Nanobody edits at a helical site on an acylphosphatase

The target was an acylphosphatase from Actinomycetes, a type of enzyme that hydrolyses acyl phosphates. The site centred on an acidic helix, flanked by a second helix, an arginine-rich loop and nearby strands. All structures and outcomes below were computed rather than measured, and remain unverified predictions.

Target sequence: MSTQVRALIWVEGTVQGVGYRWWVTQHAERLGLVGHARNLSDGRVEIEAQGGSEAVQELIDMVTERRPRARRPGYTTGFLVEHHPPRPRAAGFHPW

Starting nanobody: QVQLQESGGGLVQPGGSLRLSCTASESISSFSRMGWYRQISGKERELVARIWTVSGVIDYSDSVKGRFTITRDNTKNTVYLQMNSLKRGDTAVYYCNAGRYRNNRVHEIWGQGTQVTVSS

This is the structural model for those sequences.
Amino acid sequence: MSTQVRALIWVEGTVQGVGYRWWVTQHAERLGLVGHARNLSDGRVEIEAQGGSEAVQELIDMVTERRPRARRPGYTTGFLVEHHPPRPRAAGFHPW
Amino acid sequence: QVQLQESGGGLVQPGGSLRLSCTASESISSFSRMGWYRQISGKERELVARIWTVSGVIDYSDSVKGRFTITRDNTKNTVYLQMNSLKRGDTAVYYCNAGRYRNNRVHEIWGQGTQVTVSS
């Protein structure tokens, strides 16, 4: 049984209106993570990711990459990550 | 300190093939990603190919898709780039890169680079 961890991630840049939130959701689901990705009124995207430690670390690396050269939508200029205890009733990954 | 050692570069004719190797000083499963970037003279370093450890997702730049293949061998702590149908425009210094998010930081490690020259 892998260690459950939870991260809240806020991403700055050209990340709204470019398909970024849906891209995050797709990869979070592929990684088996629960949480959400939602656009904030200040132009950031908020991401909550809970699951296995390695999977959460991979998602954080994916979504915070400064200069994405792959076909990731958007462009990241800054980010913040907070680590929190897992939520026991979390289910699904929601593109709110 | 984790170190990355590239090998396999050299001079090759257009249409030829090379295989690059990158060996890590620790288990490559500890990185969330490993891959290859290149720097063409006068240009910024650009992604060539990258593999994500947990998801297995592979990214290729459009300029190499269908010609280059990235693979890894966890038992040898090595990532490979098979480069086929090489063009003069593929001439560059090729860099191995590995990365992970850990201890609230993005950690990136770069190799020293290996020259690939495509010339007749």
């Amino acid at each position: 049984m892998s260690t459950q961890v939870r991260a809240l991630i806020w991403v700055e840049g050209t990340v709204q209106g470019v398909g970024y939130r849906w891209w995050v959701t797709q990869h979070a689901e592929r990684l088996g993570l629960v949480g959400h990705a939602r656009n904030l009124s200040d132009g950031r995207v908020e991401i909550e990711a809970q699951g296995g430690s390695e999977a959460v670390q991979e998602l954080i690396d994916m979504v915070t990459e400064r200069r994405p050269r792959a076909r990731r939508p958007g462009y990241t200029t800054g980010f913040l990550v907070e680590h929190h205890p897992p939520r026991p009733r979390a289910a699904g990954f929601h593109p709110w | 300190q984790v170190q990355l050692q590239e090998s396999g570069g050299g001079l090759v004719q257009p249409g030829g093939s090379l295989r690059l190797s990158c060996t890590a000083s620790e288990s490559i499963s500890s990185f969330s990603r490993m891959g290859w970037y290149r720097q063409i003279s006068g240009k910024e370093r650009e992604l060539v190919a990258r593999i994500w450890t947990v998801s297995g997702v592979i990214d290729y730049s459009d300029s190499v898709k269908g010609r280059f293949t990235i693979t890894r061998d966890n038992t040898k702590n090595t990532v490979y780039l098979q480069m086929n149908s090489l063009k003069r425009g593929d001439t560059a210094v090729y860099y191995c890169n590995a990365g992970r998010y850990r201890n609230n930081r993005v950690h990136e490690i770069w190799g020293q680079g290996t020259q690939v020259t495509v010339s007749s």

Residues are numbered sequentially along each chain, not by an antibody scheme. Every edit was to the nanobody, and target residues are marked as such. Each mutant was built on and compared with the current lead, initially the starting design.

The first mutant combined Phe31 to Leu and Ser32 to Thr in CDR1. Phe31 had no steady contact, while Ser32 lay against target Glu58 and Asp61 and hydrogen-bonded to the latter. Predicted affinity was higher, and both edits were kept. Thr32 retained these contacts and also reached target Gln57, although framework Arg45 lost a backbone hydrogen bond with target Arg69. Leu31 made no steady contact either, so threonine's extra methyl group was the likelier, but unproven, contributor.

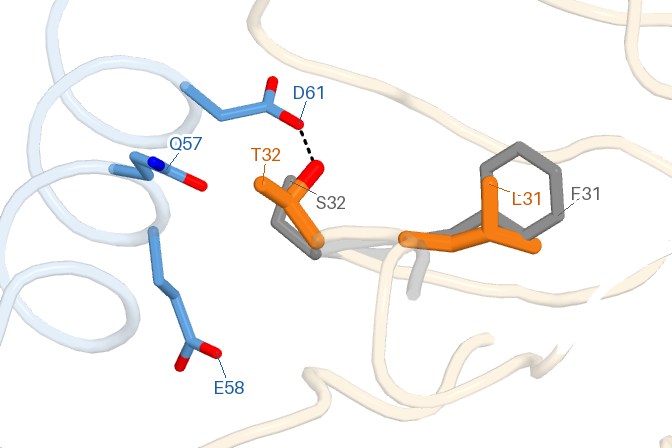
Ser32 to Thr and Phe31 to Leu near target Gln57, Glu58 and Asp61, with old side chains gray, new ones orange and target residues blue. Only one of the repeated predictions is pictured each time, with dashes for its possible hydrogen bonds; the text goes by what most predictions agree on, which may be fewer bonds.

The next mutant carried Arg50 to Thr and Ser55 to Asp in CDR2, with Tyr101 to Thr in CDR3. Arg50 had formed a salt bridge with target Glu65. Ser55 had touched target Arg30 and Leu31 and hydrogen-bonded to target Glu58 through backbone and side chain. Tyr101 had rested on target Gln57 and Ile60 and hydrogen-bonded to target His83. The mutant was predicted to bind far worse, with no reliable placement on the target. Repulsion between Asp55 and target Glu58 was one possible cause.

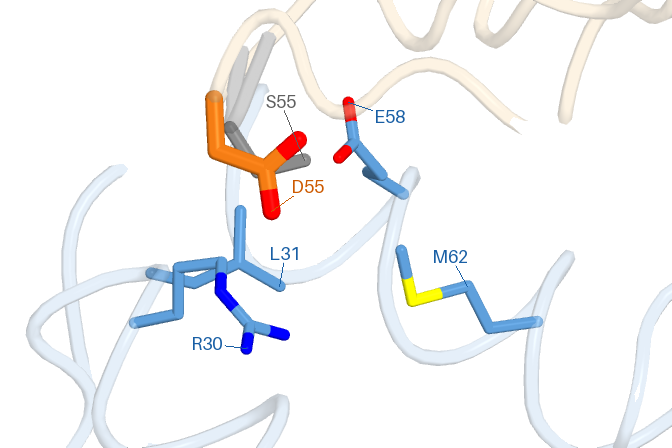
Ser55 to Asp, overlaid on the lead's pose near target Arg30, Leu31 and Glu58.

Arg50 to Lys, tested alone, altered the partner of target Glu65. This mutant outperformed the current lead in silico and replaced it. Lysine preserved the positive charge and the salt bridge, so the contacts did not explain the gain.

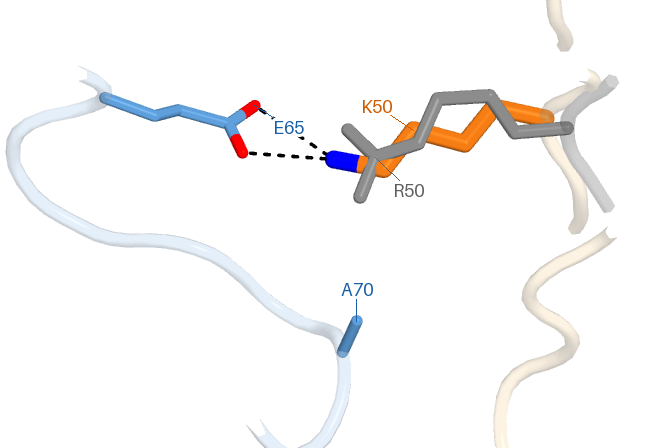
Arg50 to Lys beside target Glu65 and Ala70.

Thr32 to Ile came with Val54 to Gly and Asp59 to Met, both in CDR2. Thr32 had hydrogen-bonded to target Asp61, Val54 had nestled against target Leu31, Glu54 and Ala55, and Asp59 had touched target Ala70. Predicted affinity was much lower, and the binding geometry became uncertain. Isoleucine lacks threonine's hydroxyl and glycine offers no side chain for packing, so either could have contributed.

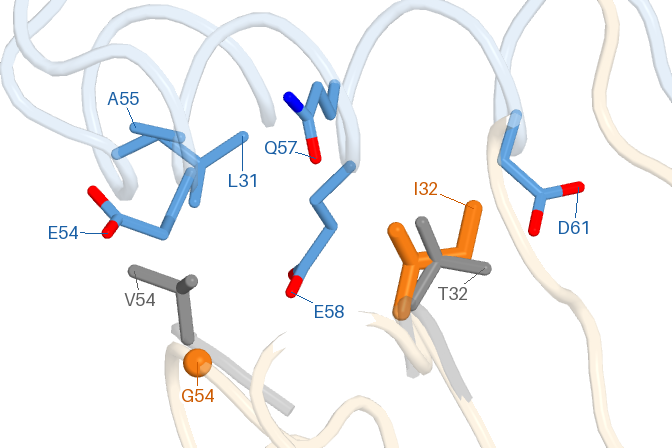
Thr32 to Ile and Val54 to Gly, overlaid on the lead's pose near target Leu31, Glu54, Ala55 and Asp61.

Another mutant joined Arg33 to Lys, Ser55 to His and Asp59 to Ile. Arg33, in CDR1, had formed a salt bridge with target Asp61, while Ser55 bonded to target Glu58 and Asp59 met target Ala70. The combination was predicted to weaken binding sharply and gave no dependable complex. A histidine ring may have been too bulky for the serine's place, but no edit was isolated.

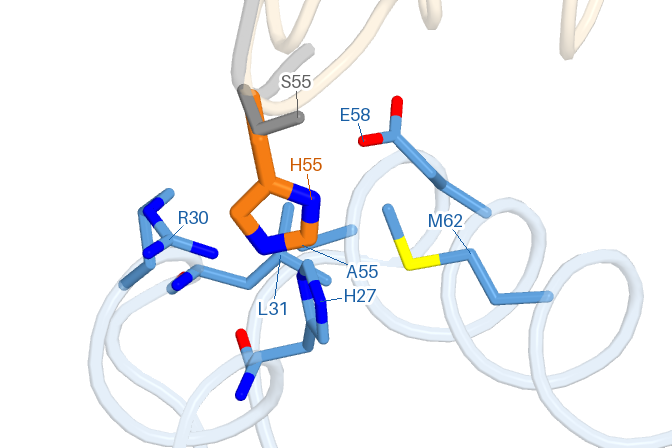
Ser55 to His, overlaid on the lead's pose near target Arg30, Leu31 and Glu58.

Lys50 to Arg, Ile58 to Thr and Asp59 to Ile were then combined in CDR2. Lys50 had paired with target Glu65, Ile58 had no steady contact, and Asp59 had touched target Ala70. The mutant was predicted to bind more tightly and became the current lead. Arg50 kept the salt bridge despite lying near positively charged target Arg69, Thr58 made no steady contact, and Ile59 packed against target Ala70. Framework Asp62 gained a salt bridge with target Arg71, while Ser55 lost touch with target Leu31. A nonpolar side chain plausibly suited the alanine better than a carboxylate had, though the credit could not be divided.

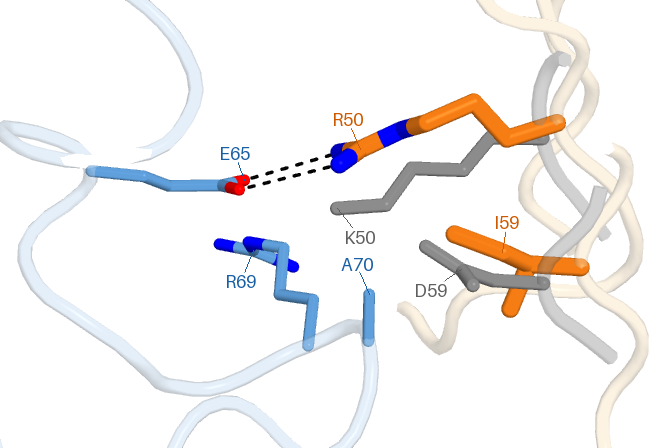
Lys50 to Arg and Asp59 to Ile near target Glu65, Arg69 and Ala70.

Thr53 to Pro in CDR2 accompanied Ile59 to Phe and Tyr101 to Phe. The Thr53 backbone had hydrogen-bonded to target Glu58, and Ile59 had met target Ala70. Tyr101 had lain against target Gln57, Ile60 and His83, hydrogen-bonding to the histidine. This mutant underperformed badly in silico and could not be placed with confidence. Proline has no backbone NH and phenylalanine no hydroxyl, so lost hydrogen bonds were a reasonable explanation.

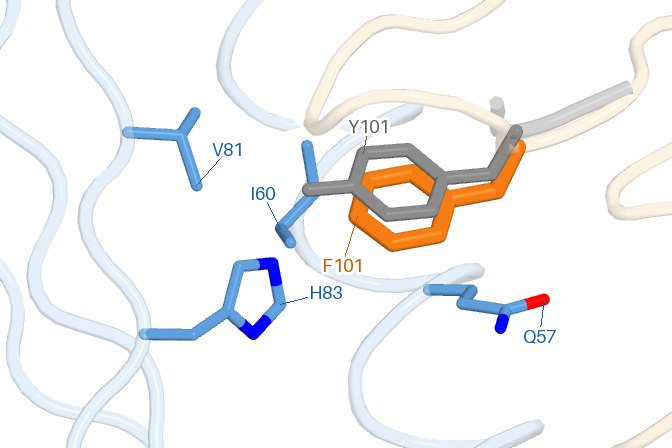
Tyr101 to Phe, overlaid on the lead's pose near target Gln57, Ile60 and His83.

Arg50 to Asn and Tyr101 to Gly replaced the salt-bridge partner of target Glu65 and the ring beside target Ile60 and His83. Predicted affinity was far lower, and no credible arrangement emerged. Losing the charge, the aromatic surface or both probably accounted for this.

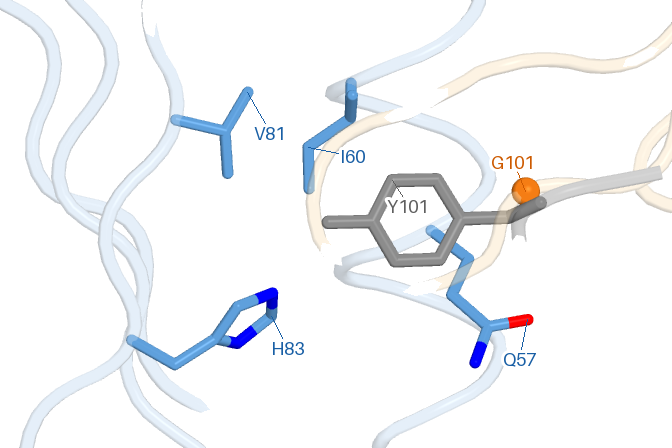
Tyr101 to Gly, overlaid on the lead's pose near target Ile60, Val81 and His83.

Thr32 to Lys was tested alone, where threonine had touched target Gln57 and Glu58 and hydrogen-bonded to target Asp61. It was predicted to weaken binding greatly, leaving the nanobody's position unresolved. Although the neighbouring acids might seem to invite a positive charge, a short side chain with a hydroxyl apparently mattered more.

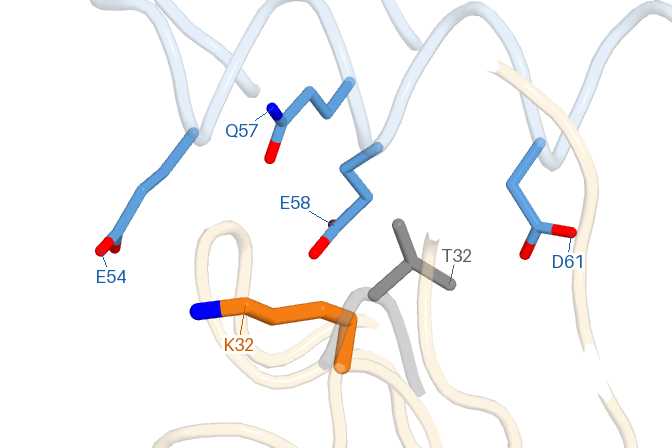
Thr32 to Lys near target Glu54, Gln57, Glu58 and Asp61.

The following mutant carried Thr32 to Tyr, Arg33 to Lys and, in CDR3, Val106 to Tyr. All three original residues had contacted target Asp61. It was predicted to bind much more weakly, and the pose shifted. Tyr32 touched target Glu54, Gln57 and Asp61 without the hydrogen bond, Lys33 kept its salt bridge, and Tyr106 hydrogen-bonded to target Gln57. Trp52 gained a hydrogen bond to target Asp61, but Arg50 lost target Glu65, Thr53 lost its bond to target Glu58, and Ser55 left target Arg30. The larger rings may have pushed CDR2 out of register.

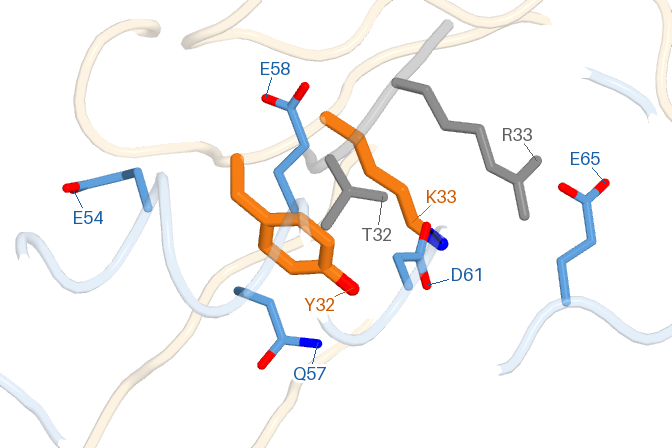
Thr32 to Tyr and Arg33 to Lys near target Glu54, Gln57, Glu58 and Asp61.

Ser55 to Thr added only a methyl group to the residue that touched target Arg30 and hydrogen-bonded to target Glu58. The mutant was predicted to bind far worse and had no trustworthy pose. Since the hydroxyl remained, the position probably lacked room for a branched side chain or required a loop shape that threonine disfavored.

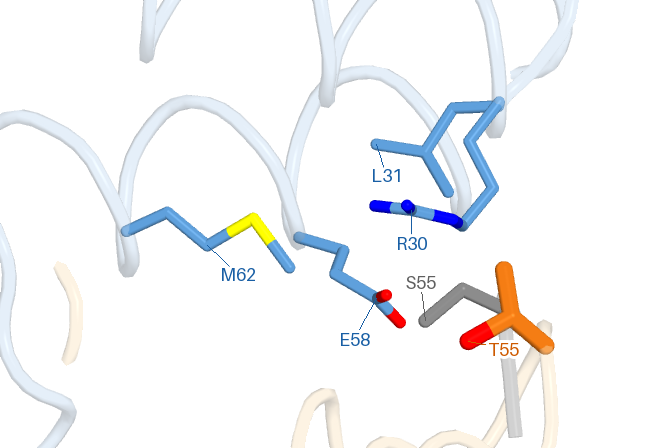
Ser55 to Thr, overlaid on the lead's pose near target Arg30, Leu31, Glu58 and Met62.

Thr32 to Ser and Thr58 to Ile were joined by Asn104 to Gly in CDR3. Thr32 had contacted target Gln57, Glu58 and Asp61, Thr58 had no steady partner, and Asn104 had hydrogen-bonded to target His83 and the backbone of target Val81. Predicted affinity was lower. Ser32 held only target Asp61, Ile58 made no steady contact, and Gly104 merely grazed target Phe79. Asp62 also lost its bridge to target Arg71. New packing by Ser55 on target Leu31 and Tyr101 on target Val81 apparently did not offset these losses.

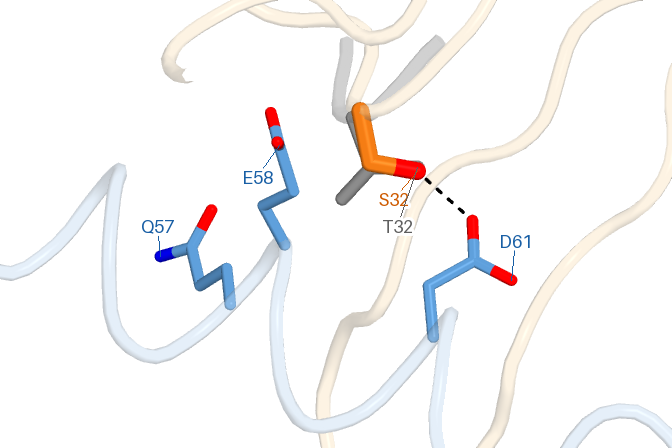
Thr32 to Ser beside target Gln57, Glu58 and Asp61.

Thr32 to Arg and Ser55 to Asp changed the hydroxyl-bearing partners of target Asp61 and Glu58, respectively. The pair heavily underperformed the current lead in silico, with no well-defined complex. This agreed with the single edits at both positions, which had suggested little tolerance for larger side chains.

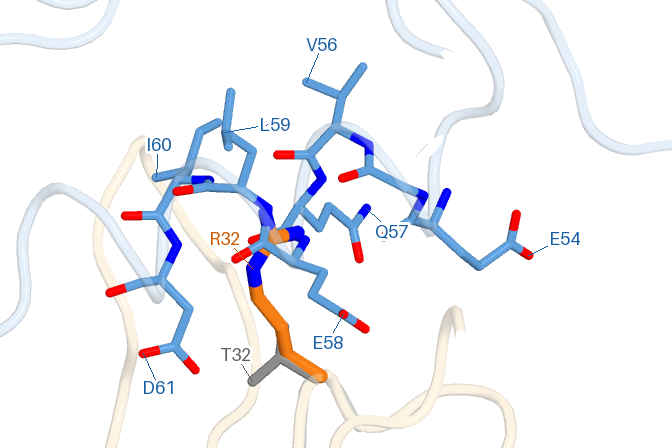
Thr32 to Arg, overlaid on the lead's pose near target Gln57, Glu58 and Asp61.

Trp52 to Phe was paired with Ser55 to Arg. Trp52, in CDR2, had covered target Glu58, Asp61 and Met62, next to the bonds from Ser55 to target Glu58. Predicted affinity was much lower, and the orientation was uncertain. The smaller ring may have covered less of the helix, while arginine, despite its complementary charge, probably did not fit.

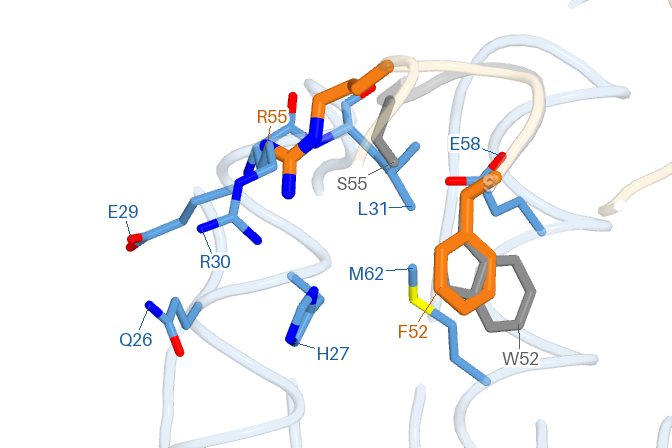
Ser55 to Arg and Trp52 to Phe, overlaid on the lead's pose near target Arg30, Glu58 and Met62.

Ser55 to Ala and Asn104 to Ser altered side chains that had hydrogen-bonded to target Glu58 and to target Val81 and His83, respectively. The mutant was predicted to bind far more weakly and lacked a convincing pose. Alanine should not crowd the site, so serine's hydroxyl may have mattered as well as its size, although the shorter residue at 104 could also have contributed.

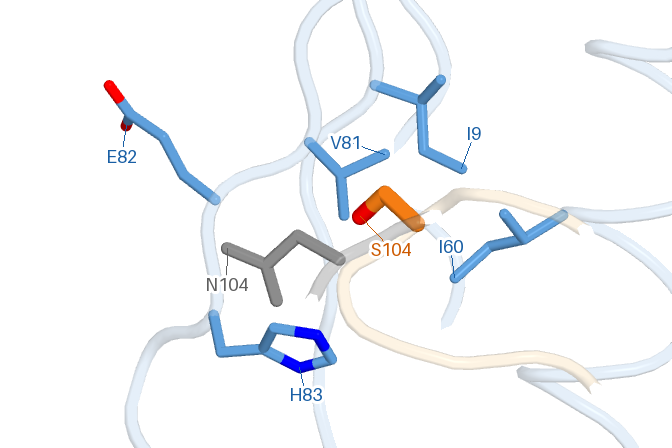
Asn104 to Ser, overlaid on the lead's pose near target Val81 and His83.

Thr32 to Ser, Thr53 to His and Tyr101 to Ile came next, replacing residues hydrogen-bonded to target Asp61, Glu58 and His83, respectively. Together they were predicted to weaken binding substantially. Ser32 again touched only target Asp61, while His53 kept the backbone bond and added a hydrogen bond to target Glu54. Ile101 met target Gln57 and Asp61 but not target Ile60 or His83. Reduced contact at 32 and 101 likely outweighed the new bond.

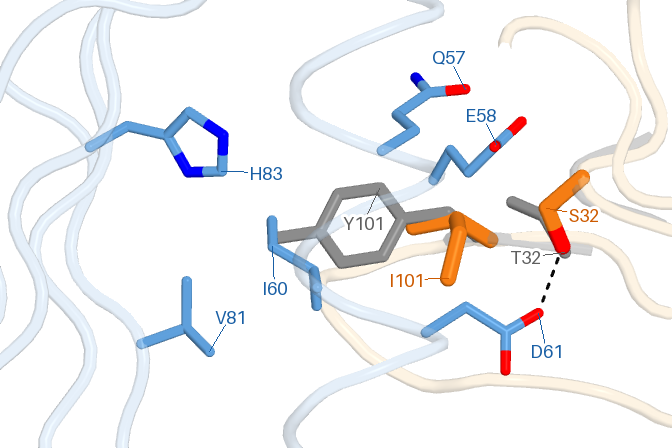
Tyr101 to Ile and Thr32 to Ser near target Gln57, Ile60, Asp61 and His83.

Ser29 to Arg in CDR1 came with Arg50 to Trp and Val54 to Thr. Ser29 had only brushed target Glu54, Arg50 had paired with target Glu65, and Val54 had sat against target Leu31, Glu54 and Ala55. The mutant was predicted to bind much worse, and its placement was unreliable. Removing the charge at 50 or putting a hydroxyl against a partly nonpolar patch could have explained this.

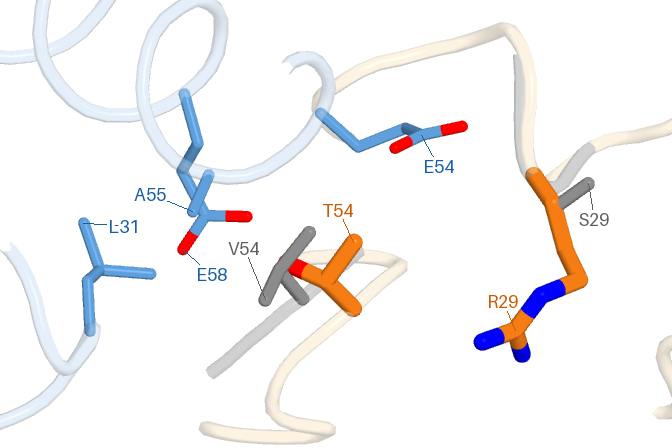
Val54 to Thr and Ser29 to Arg, overlaid on the lead's pose near target Leu31, Glu54 and Ala55.

A further mutant combined Trp52 to Ile, Tyr101 to Ile and Val106 to His. Trp52 had spanned target Glu58, Asp61 and Met62, Tyr101 had contacted target Gln57, Ile60 and His83, and Val106 had touched target Asp61. Predicted affinity was far lower, with no clear binding mode. Isoleucine probably could not replace the broad aromatic surfaces, though the edits were not separated.

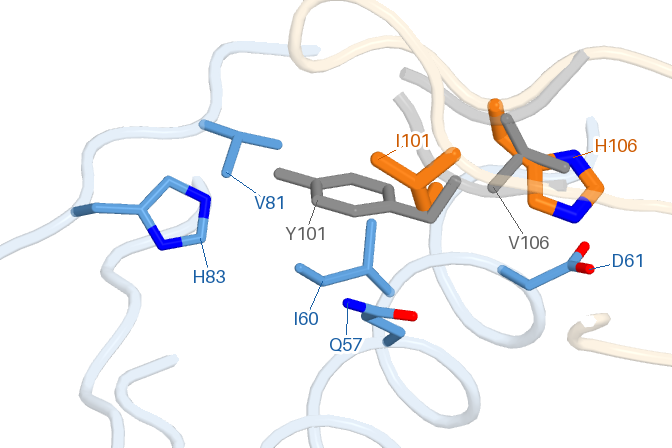
Tyr101 to Ile and Val106 to His, overlaid on the lead's pose near target Ile60, Asp61 and His83.

The best design overall carried Phe31 to Leu, Ser32 to Thr, Ile58 to Thr and Asp59 to Ile, with position 50 back at arginine. It was predicted to bind far better than the starting nanobody, through a confidently modelled interface.

Final nanobody: QVQLQESGGGLVQPGGSLRLSCTASESISSLTRMGWYRQISGKERELVARIWTVSGVTIYSDSVKGRFTITRDNTKNTVYLQMNSLKRGDTAVYYCNAGRYRNNRVHEIWGQGTQVTVSS

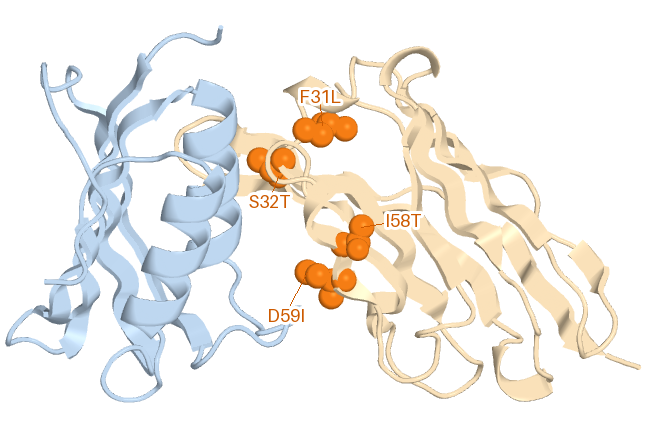
The final complex, with the target pale blue, the nanobody pale orange and side chains that differ from the start as orange spheres.

The predictions favored a binder closely fitted around target Glu58 and Asp61. On the nanobody, this meant small hydroxyl-bearing residues at 32, preferably threonine, and at 55, where only serine was tolerated. Single edits gave the firmest evidence here, arguing against lysine at 32 and even threonine at 55. Arg33 supplied a salt bridge to target Asp61, and either arginine or lysine at 50 served target Glu65.

With less certainty, because these edits came in groups, the predictions favored Trp52 across the helix, a backbone NH at 53, Val54 against target Leu31 and Ala55, and Ile59 against target Ala70. In CDR3 they favored Tyr101 and Asn104, which reached target Ile60, Val81 and His83. They argued against shrinking the aromatic residues, removing the charge at 50, or forcing long basic side chains into positions 32 and 55 simply because the target surface was acidic.